# Substitutions in a nanobody against a RecJ OB domain-containing protein

The target was a RecJ OB domain-containing protein from Gammaproteobacteria, possibly a single domain of it.

Target sequence: MDYEKFYKELFAPLEEKYGVLDEDTITSFVGFSAGGPVSLSKIEDKNLYVTCELAVYPDQRVSSEGLKFELFSIGSHSDDWCRTVFTAIGELSFEAELGDRHKINITGLVEGPEATDKIQLHLFSKTKIGNETYGLYEVVDV

Starting nanobody, numbered sequentially along the chain: QVQLQESGGGLVQAGGSLRLSCAASGSINDNTIAGWYRQAPGKQREFVAISFRGVTYYAGSVKGRFTISRDNAKNTVYLQMNSLEPEDTAVYYCNVKQGIEEYWGQGTQVTVSA

Modelled complex:
Amino acid sequence: MDYEKFYKELFAPLEEKYGVLDEDTITSFVGFSAGGPVSLSKIEDKNLYVTCELAVYPDQRVSSEGLKFELFSIGSHSDDWCRTVFTAIGELSFEAELGDRHKINITGLVEGPEATDKIQLHLFSKTKIGNETYGLYEVVDV
Amino acid sequence: QVQLQESGGGLVQAGGSLRLSCAASGSINDNTIAGWYRQAPGKQREFVAISFRGVTYYAGSVKGRFTISRDNAKNTVYLQMNSLEPEDTAVYYCNVKQGIEEYWGQGTQVTVSA
Repeated sequence: MDYEKFYKELFAPLEEKYGVLDEDTITSFVGFSAGGPVSLSKIEDKNLYVTCELAVYPDQRVSSEGLKFELFSIGSHSDDWCRTVFTAIGELSFEAELGDRHKINITGLVEGPEATDKIQLHLFSKTKIGNETYGLYEVVDV
Repeated sequence: QVQLQESGGGLVQAGGSLRLSCAASGSINDNTIAGWYRQAPGKQREFVAISFRGVTYYAGSVKGRFTISRDNAKNTVYLQMNSLEPEDTAVYYCNVKQGIEEYWGQGTQVTVSA
């Protein structure tokens, strides 16, 4: 799979609405599959963060809408919050079927002033790439 | 290798409550992914609840009625089941994941009579 072309197609609706993603990504030495934080693409000046590695893993469960997917947030949360929360929701997406309007309790996952108890997933876009359809879900506070 | 033993199943009237326990033979911690699944006769095993690192998530059919919890010091995972309905009748399985290793219990029967 050509991952650069894949993510350019998947993120096109996001870029149409919010602007072009920054060239650099947020990564770590420990990859997501090894238990590390999920990699993020971003538009830093809009406080937008989107996961850029979940949908390509074979074992991610399809959503209630039948989609492999990535997660994003805009305007509401720091990059550290997004890395922590999206890593956990990403891990959850390999264990359980998630979907539009689904709520997830995350009490205690983030400590301090950004502590958050519950989020909800909002389907943002569906994009057909090859023979499969992929989604972007916005993570919003409840 | 971790071994899981469920207990607390049984026969209960609709509207009643049961608490399931899952004792793990090895250490569990906050990063351990712990879950409950169930299988009714003739159906596929279905997701019920999951807990790890402050995340909890429930199947829609049990949300608000069931609560997953854990006591890492006792290496035990719990499922509190309230407002039980006949449709909750199934064998309930505990599931634990640590890294790439996945473990399942033998199951405990829950039967909810009308």

All structures were computer models, and the effects on binding were predicted from them rather than measured.

## 1. T56E/Y57F

Both substitutions lay in CDR2. Binder T56 made backbone and side-chain hydrogen bonds to target N105. Binder Y57 packed against target L92, A96, L98, K103 and I104, and hydrogen-bonded to H102 and the E97 backbone. Put simply, the mutant was predicted to stick far less tightly than the starting design. It could not be placed reliably, possibly because both hydroxyls had been removed at once.

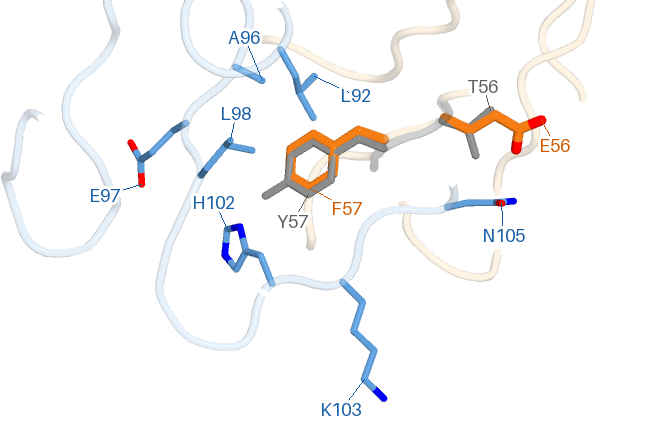
Y57F and T56E near target L92, H102 and N105, with old side chains gray, new ones orange and target residues blue. Only one of the repeated predictions is pictured each time, with dashes for its possible hydrogen bonds; the text goes by what most predictions agree on, which may be fewer bonds.

## 2. I33K/Y57F

Binder I33, in CDR1, had no persistent target contact, while Y57 supplied both packing and hydrogen bonds. This pair made predicted binding far worse. No dependable pose emerged. Suspicion fell on the missing tyrosine hydroxyl, shared with mutant 1, although its effect was not isolated.

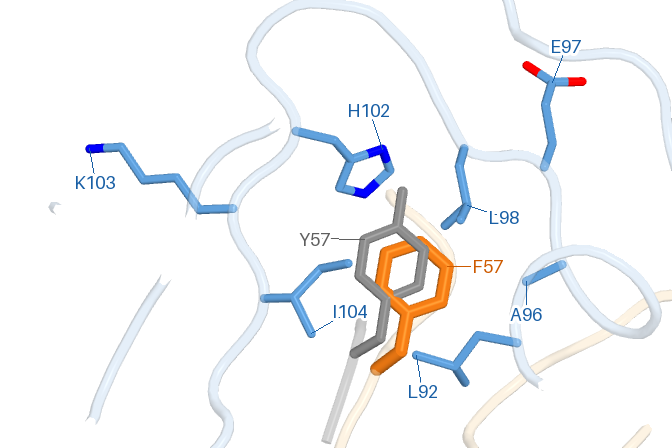
Y57F beside target L92, A96, E97 and H102.

## 3. I33K/R53K/Y57F

This mutant added R53K to the previous pair. Binder R53, in CDR2, formed a salt bridge with target E91. Against the running best, still the starting design, the computed result was far worse. Lysine preserved the positive charge, but the binding mode remained uncertain and gave no contacts to interpret.

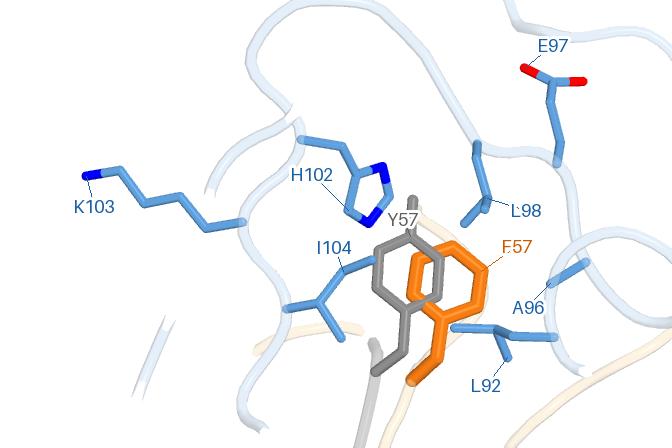
Y57F with target L92, L98, H102 and I104.

## 4. G54H/Y57F

Binder G54, in CDR2, made a backbone hydrogen bond with target T107, and Y57 lay against the patch around target L92 and I104. The mutant was predicted to stick more tightly, and it became the running best.

H54 gave up the T107 bond but packed against target loop residues G108 and L109. F57 lost the tyrosine's hydrogen bonds, kept its packing and also lay against target H102. Binder F52 lost contact with target A88. Since Y57F had fared badly with other partners, the added surface of H54 plausibly drove the gain.

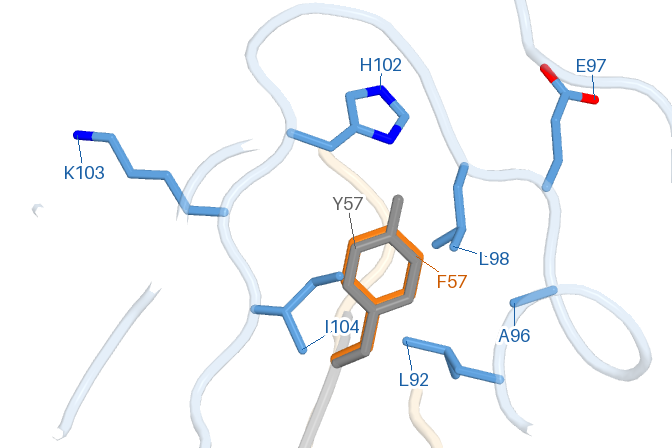
Y57F among target L92, A96, L98, H102 and I104.

## 5. I33K/T56E

In the new running best, binder I33 rested against target E95, and T56 still bonded to target N105. These substitutions made the binder's expected affinity far worse. K33 added a salt bridge to E95, while E56 kept only the backbone bond to N105. The lost side-chain bond may have mattered, but the contacts did not explain so large a drop.

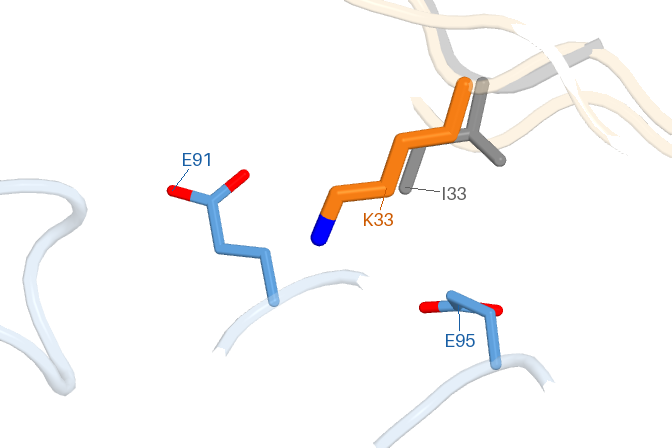
I33K beside target E91 and E95.

## 6. R53K/T56E

Binder R53 paired with target E91, and T56 with target N105. Relative to the running best, the prediction was worse. K53 preserved the salt bridge, and E56 again kept only the backbone bond. That lost side-chain hydrogen bond was a possible cost in this setting.

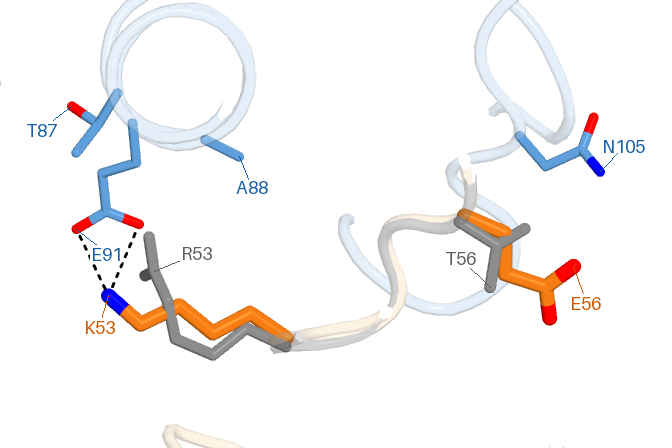
R53K and T56E with target E91 and N105.

## 7. I33V/R53K/T56Q

Binder I33, R53 and T56 contacted target E95, E91 and N105, respectively. In the model, replacing all three made the binder stick far less tightly. No reliable complex was obtained, so the shorter valine, the lysine and the longer, neutral glutamine could not be judged separately.

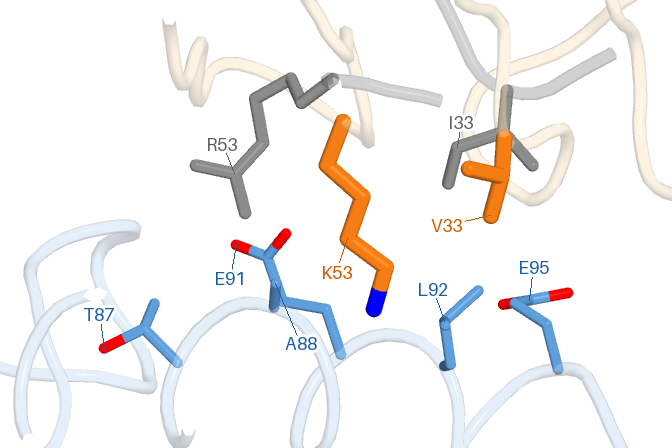
I33V and R53K near target E91, L92 and E95.

## 8. I33L/F52H/K97R

Binder I33 touched target E95, F52 in CDR2 packed against target E91 and L92, and K97 in CDR3 both packed and formed a salt bridge with E95. The three substitutions left predicted binding far worse. The pose was unresolved. A smaller, more polar histidine may have covered L92 poorly, though either other change could have contributed.

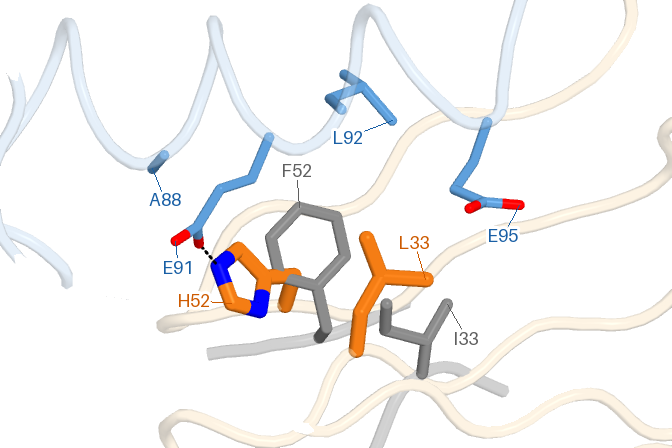
F52H and I33L near target E91, L92 and E95.

## 9. V55R/T56E/F57L

Binder V55, in CDR2, grazed target A88, L92, I104, N105, I106 and L109. Binder T56 bonded to target N105, and F57 covered the patch around target L98. Compared with the running best, the computed outcome was far worse, and the binder found no convincing position. Arginine brought bulk and charge into mostly nonpolar surroundings, and leucine removed a broad ring; either could have disrupted packing.

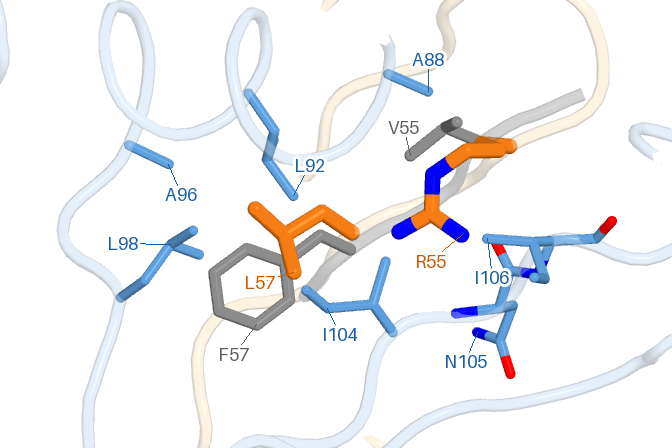
F57L and V55R laid onto the earlier design's pose, near target L92, L98 and I104.

## 10. F52H/H54N/V55M

Binder F52 lay against target E91 and L92, H54 against target G108 and L109, and V55 lightly between these regions. Put simply, the mutant was expected to stick far less tightly. Its placement was uncertain. Shrinking two packing side chains while lengthening a third may have spoiled the fit of CDR2.

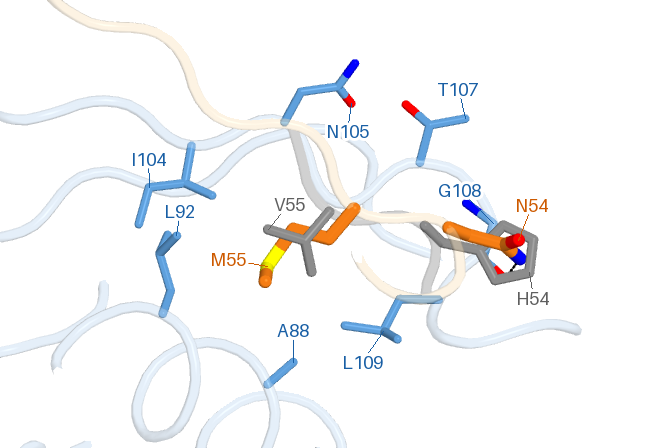
V55M and H54N near target L92, I104, G108 and L109.

## 11. I33K/R53K/Y58E

Binder I33 touched target E95, R53 paired with target E91, and Y58, in CDR2, only brushed target N105. Together the substitutions made predicted binding better, and all three were carried into the running best.

K33 packed against and formed salt bridges with both E91 and E95, and K53 retained its bridge to E91. E58 remained peripheral. Binder K97 stopped packing against E95 but kept its salt bridge. Bridging both helix glutamates plausibly helped, since K33 had engaged only E95 in mutant 5. The contributions of K53 and E58 were not isolated.

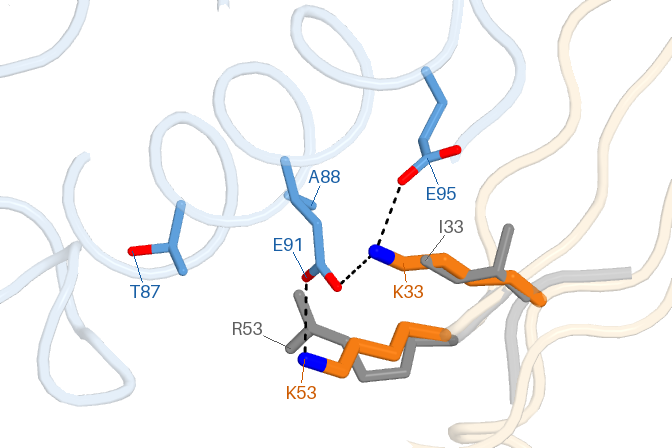
I33K and R53K with target E91 and E95.

## 12. A34L/T56E

Binder A34, in CDR1, had no lasting target contact, and T56 made its hydrogen bonds to target N105. Against the running best, the computed result was better, and this mutant took its place.

L34 also stayed off the target, and E56 kept only the backbone bond, so the contacts did not explain the gain. Leucine may have supported the binding loops from within the nanobody. Given its earlier showings, T56E appeared to depend on the accompanying residues.

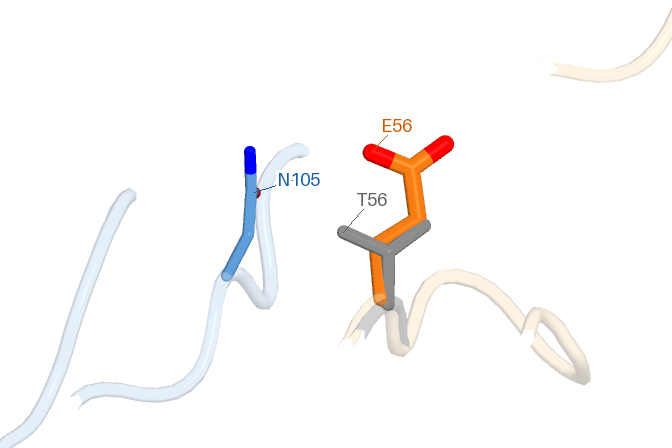
T56E beside target N105.

## 13. K33H/K97R

Binder K33 bridged target E91 and E95, and K97 paired with E95. The mutant was predicted to stick far less tightly. R97 kept its salt bridge, but H33 made only a hydrogen bond to E91. The shorter, largely neutral histidine probably could not replace lysine across both acids, although R97 may have shared the cost.

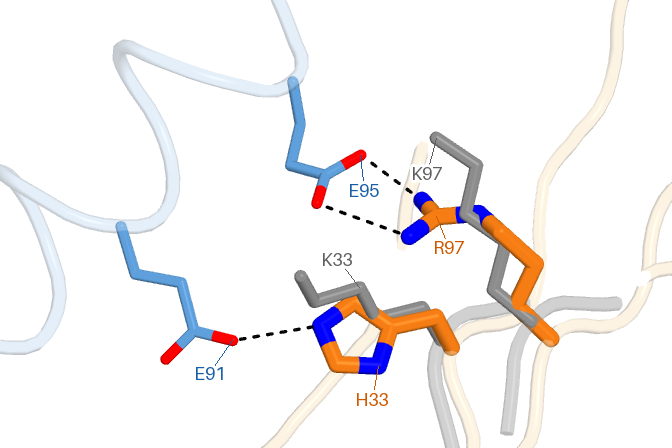
K33H and K97R with target E91 and E95.

## 14. K33Y/I50N

Binder K33 engaged both target glutamates, and I50, in CDR2, packed against target E95. This pair made modelled binding far worse. No trustworthy pose was found. Tyrosine removed a positive charge and asparagine a nonpolar contact, both of which had probably helped hold the target helix.

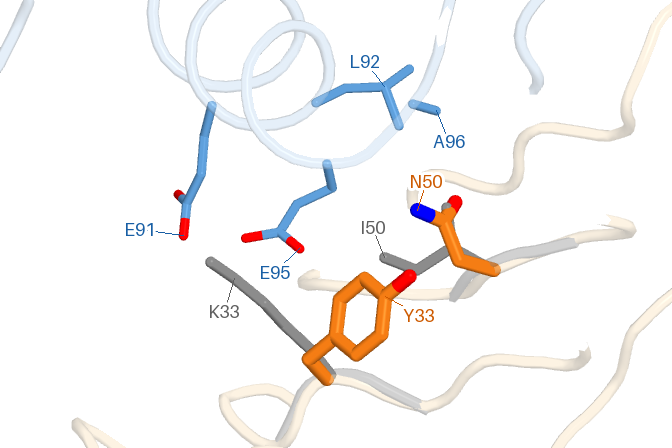
K33Y and I50N laid onto the earlier design's pose, near target E91, L92 and E95.

## 15. K33R/E56D

Binder K33 packed and paired with target E91 and E95, while E56 bonded through its backbone to target N105. Relative to the running best, the prediction was far worse. R33 kept both salt bridges but no longer packed against E91, and D56 kept the backbone bond. These small differences did not account for the size of the loss, but suggested that shape mattered as well as charge.

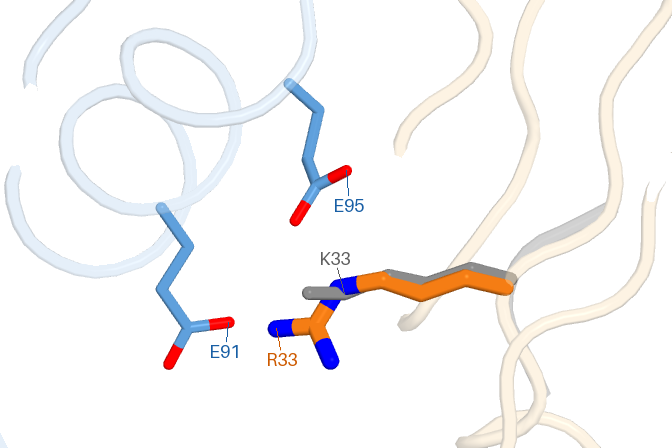
K33R beside target E91 and E95.

## 16. H54G/E56T

Both substitutions restored starting residues. Binder H54 packed against target G108 and L109, and E56 held the backbone bond to target N105. The mutant was predicted to stick less tightly.

T56 regained its side-chain bond to N105, and binder K97 packed against target E95 again. G54, however, only skimmed target N105, I106 and T107, without recovering its original hydrogen bond. The loss of histidine packing was the likeliest cause, consistent with mutant 4.

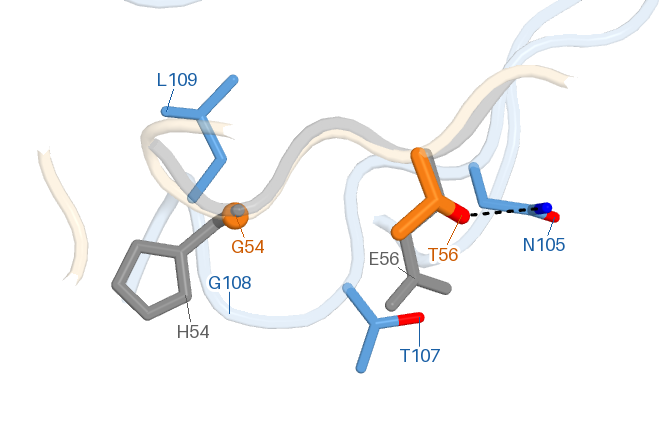
H54G and E56T near target N105, T107, G108 and L109.

## 17. F52Y/H54F/F57M

Binder F52 covered target E91 and L92, H54 covered target G108 and L109, and F57 covered target L92, A96, L98, H102 and I104. Replacing all three made expected binding far worse. The complex could not be modelled with confidence. As in mutant 9, losing the ring at binder position 57 may have hurt, but neither mutant tested that alone.

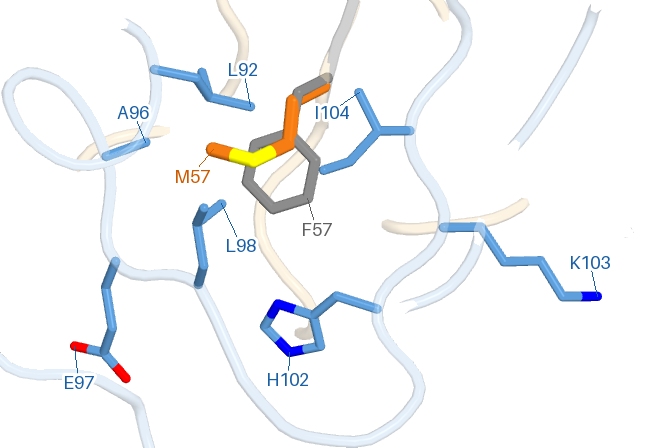
F57M laid onto the earlier design's pose, near target L92, A96, L98 and I104.

## Final design

The best design was mutant 12, which carried I33K/A34L/R53K/G54H/T56E/Y57F/Y58E. It was predicted to bind far better than the starting nanobody, and its interface was modelled with confidence.

Final sequence: QVQLQESGGGLVQAGGSLRLSCAASGSINDNTKLGWYRQAPGKQREFVAISFKHVEFEAGSVKGRFTISRDNAKNTVYLQMNSLEPEDTAVYYCNVKQGIEEYWGQGTQVTVSA

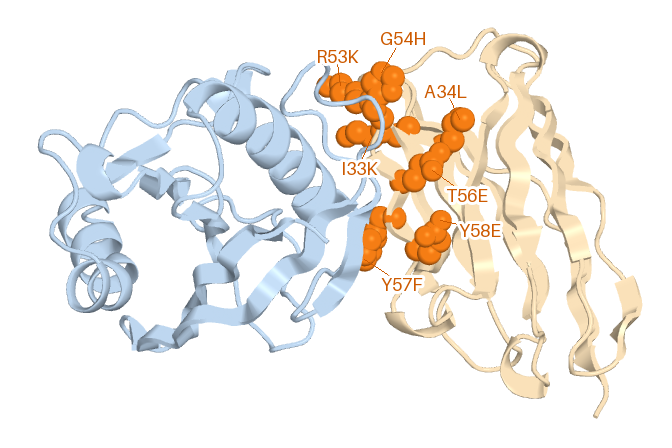
The final complex, with the target pale blue, the binder pale orange and side chains that differ from the start as orange spheres.

## What the predictions favored

The predictions favored positive charge against the target's acidic helix, with binder K33 spanning E91 and E95, K53 meeting E91 and K97 meeting E95. Nonpolar side chains packed alongside: binder F52 on target E91 and L92, I50 on E95, and framework F47 on A96.

They also favored an aromatic ring at binder position 57, over target L92, A96, L98, H102 and I104, and histidine at 54, against target G108 and L109. Binder position 56 held target N105 through its backbone; glutamate there was favored only in the mutant carrying L34, K33, K53 and E58.

Combinations that replaced binder K33, even with arginine, removed the ring at 57, altered F52, I50 or K97, or enlarged V55 were all predicted to bind far worse. Every mutant carried several substitutions, so these preferences depended on context and did not establish the effect of any one residue.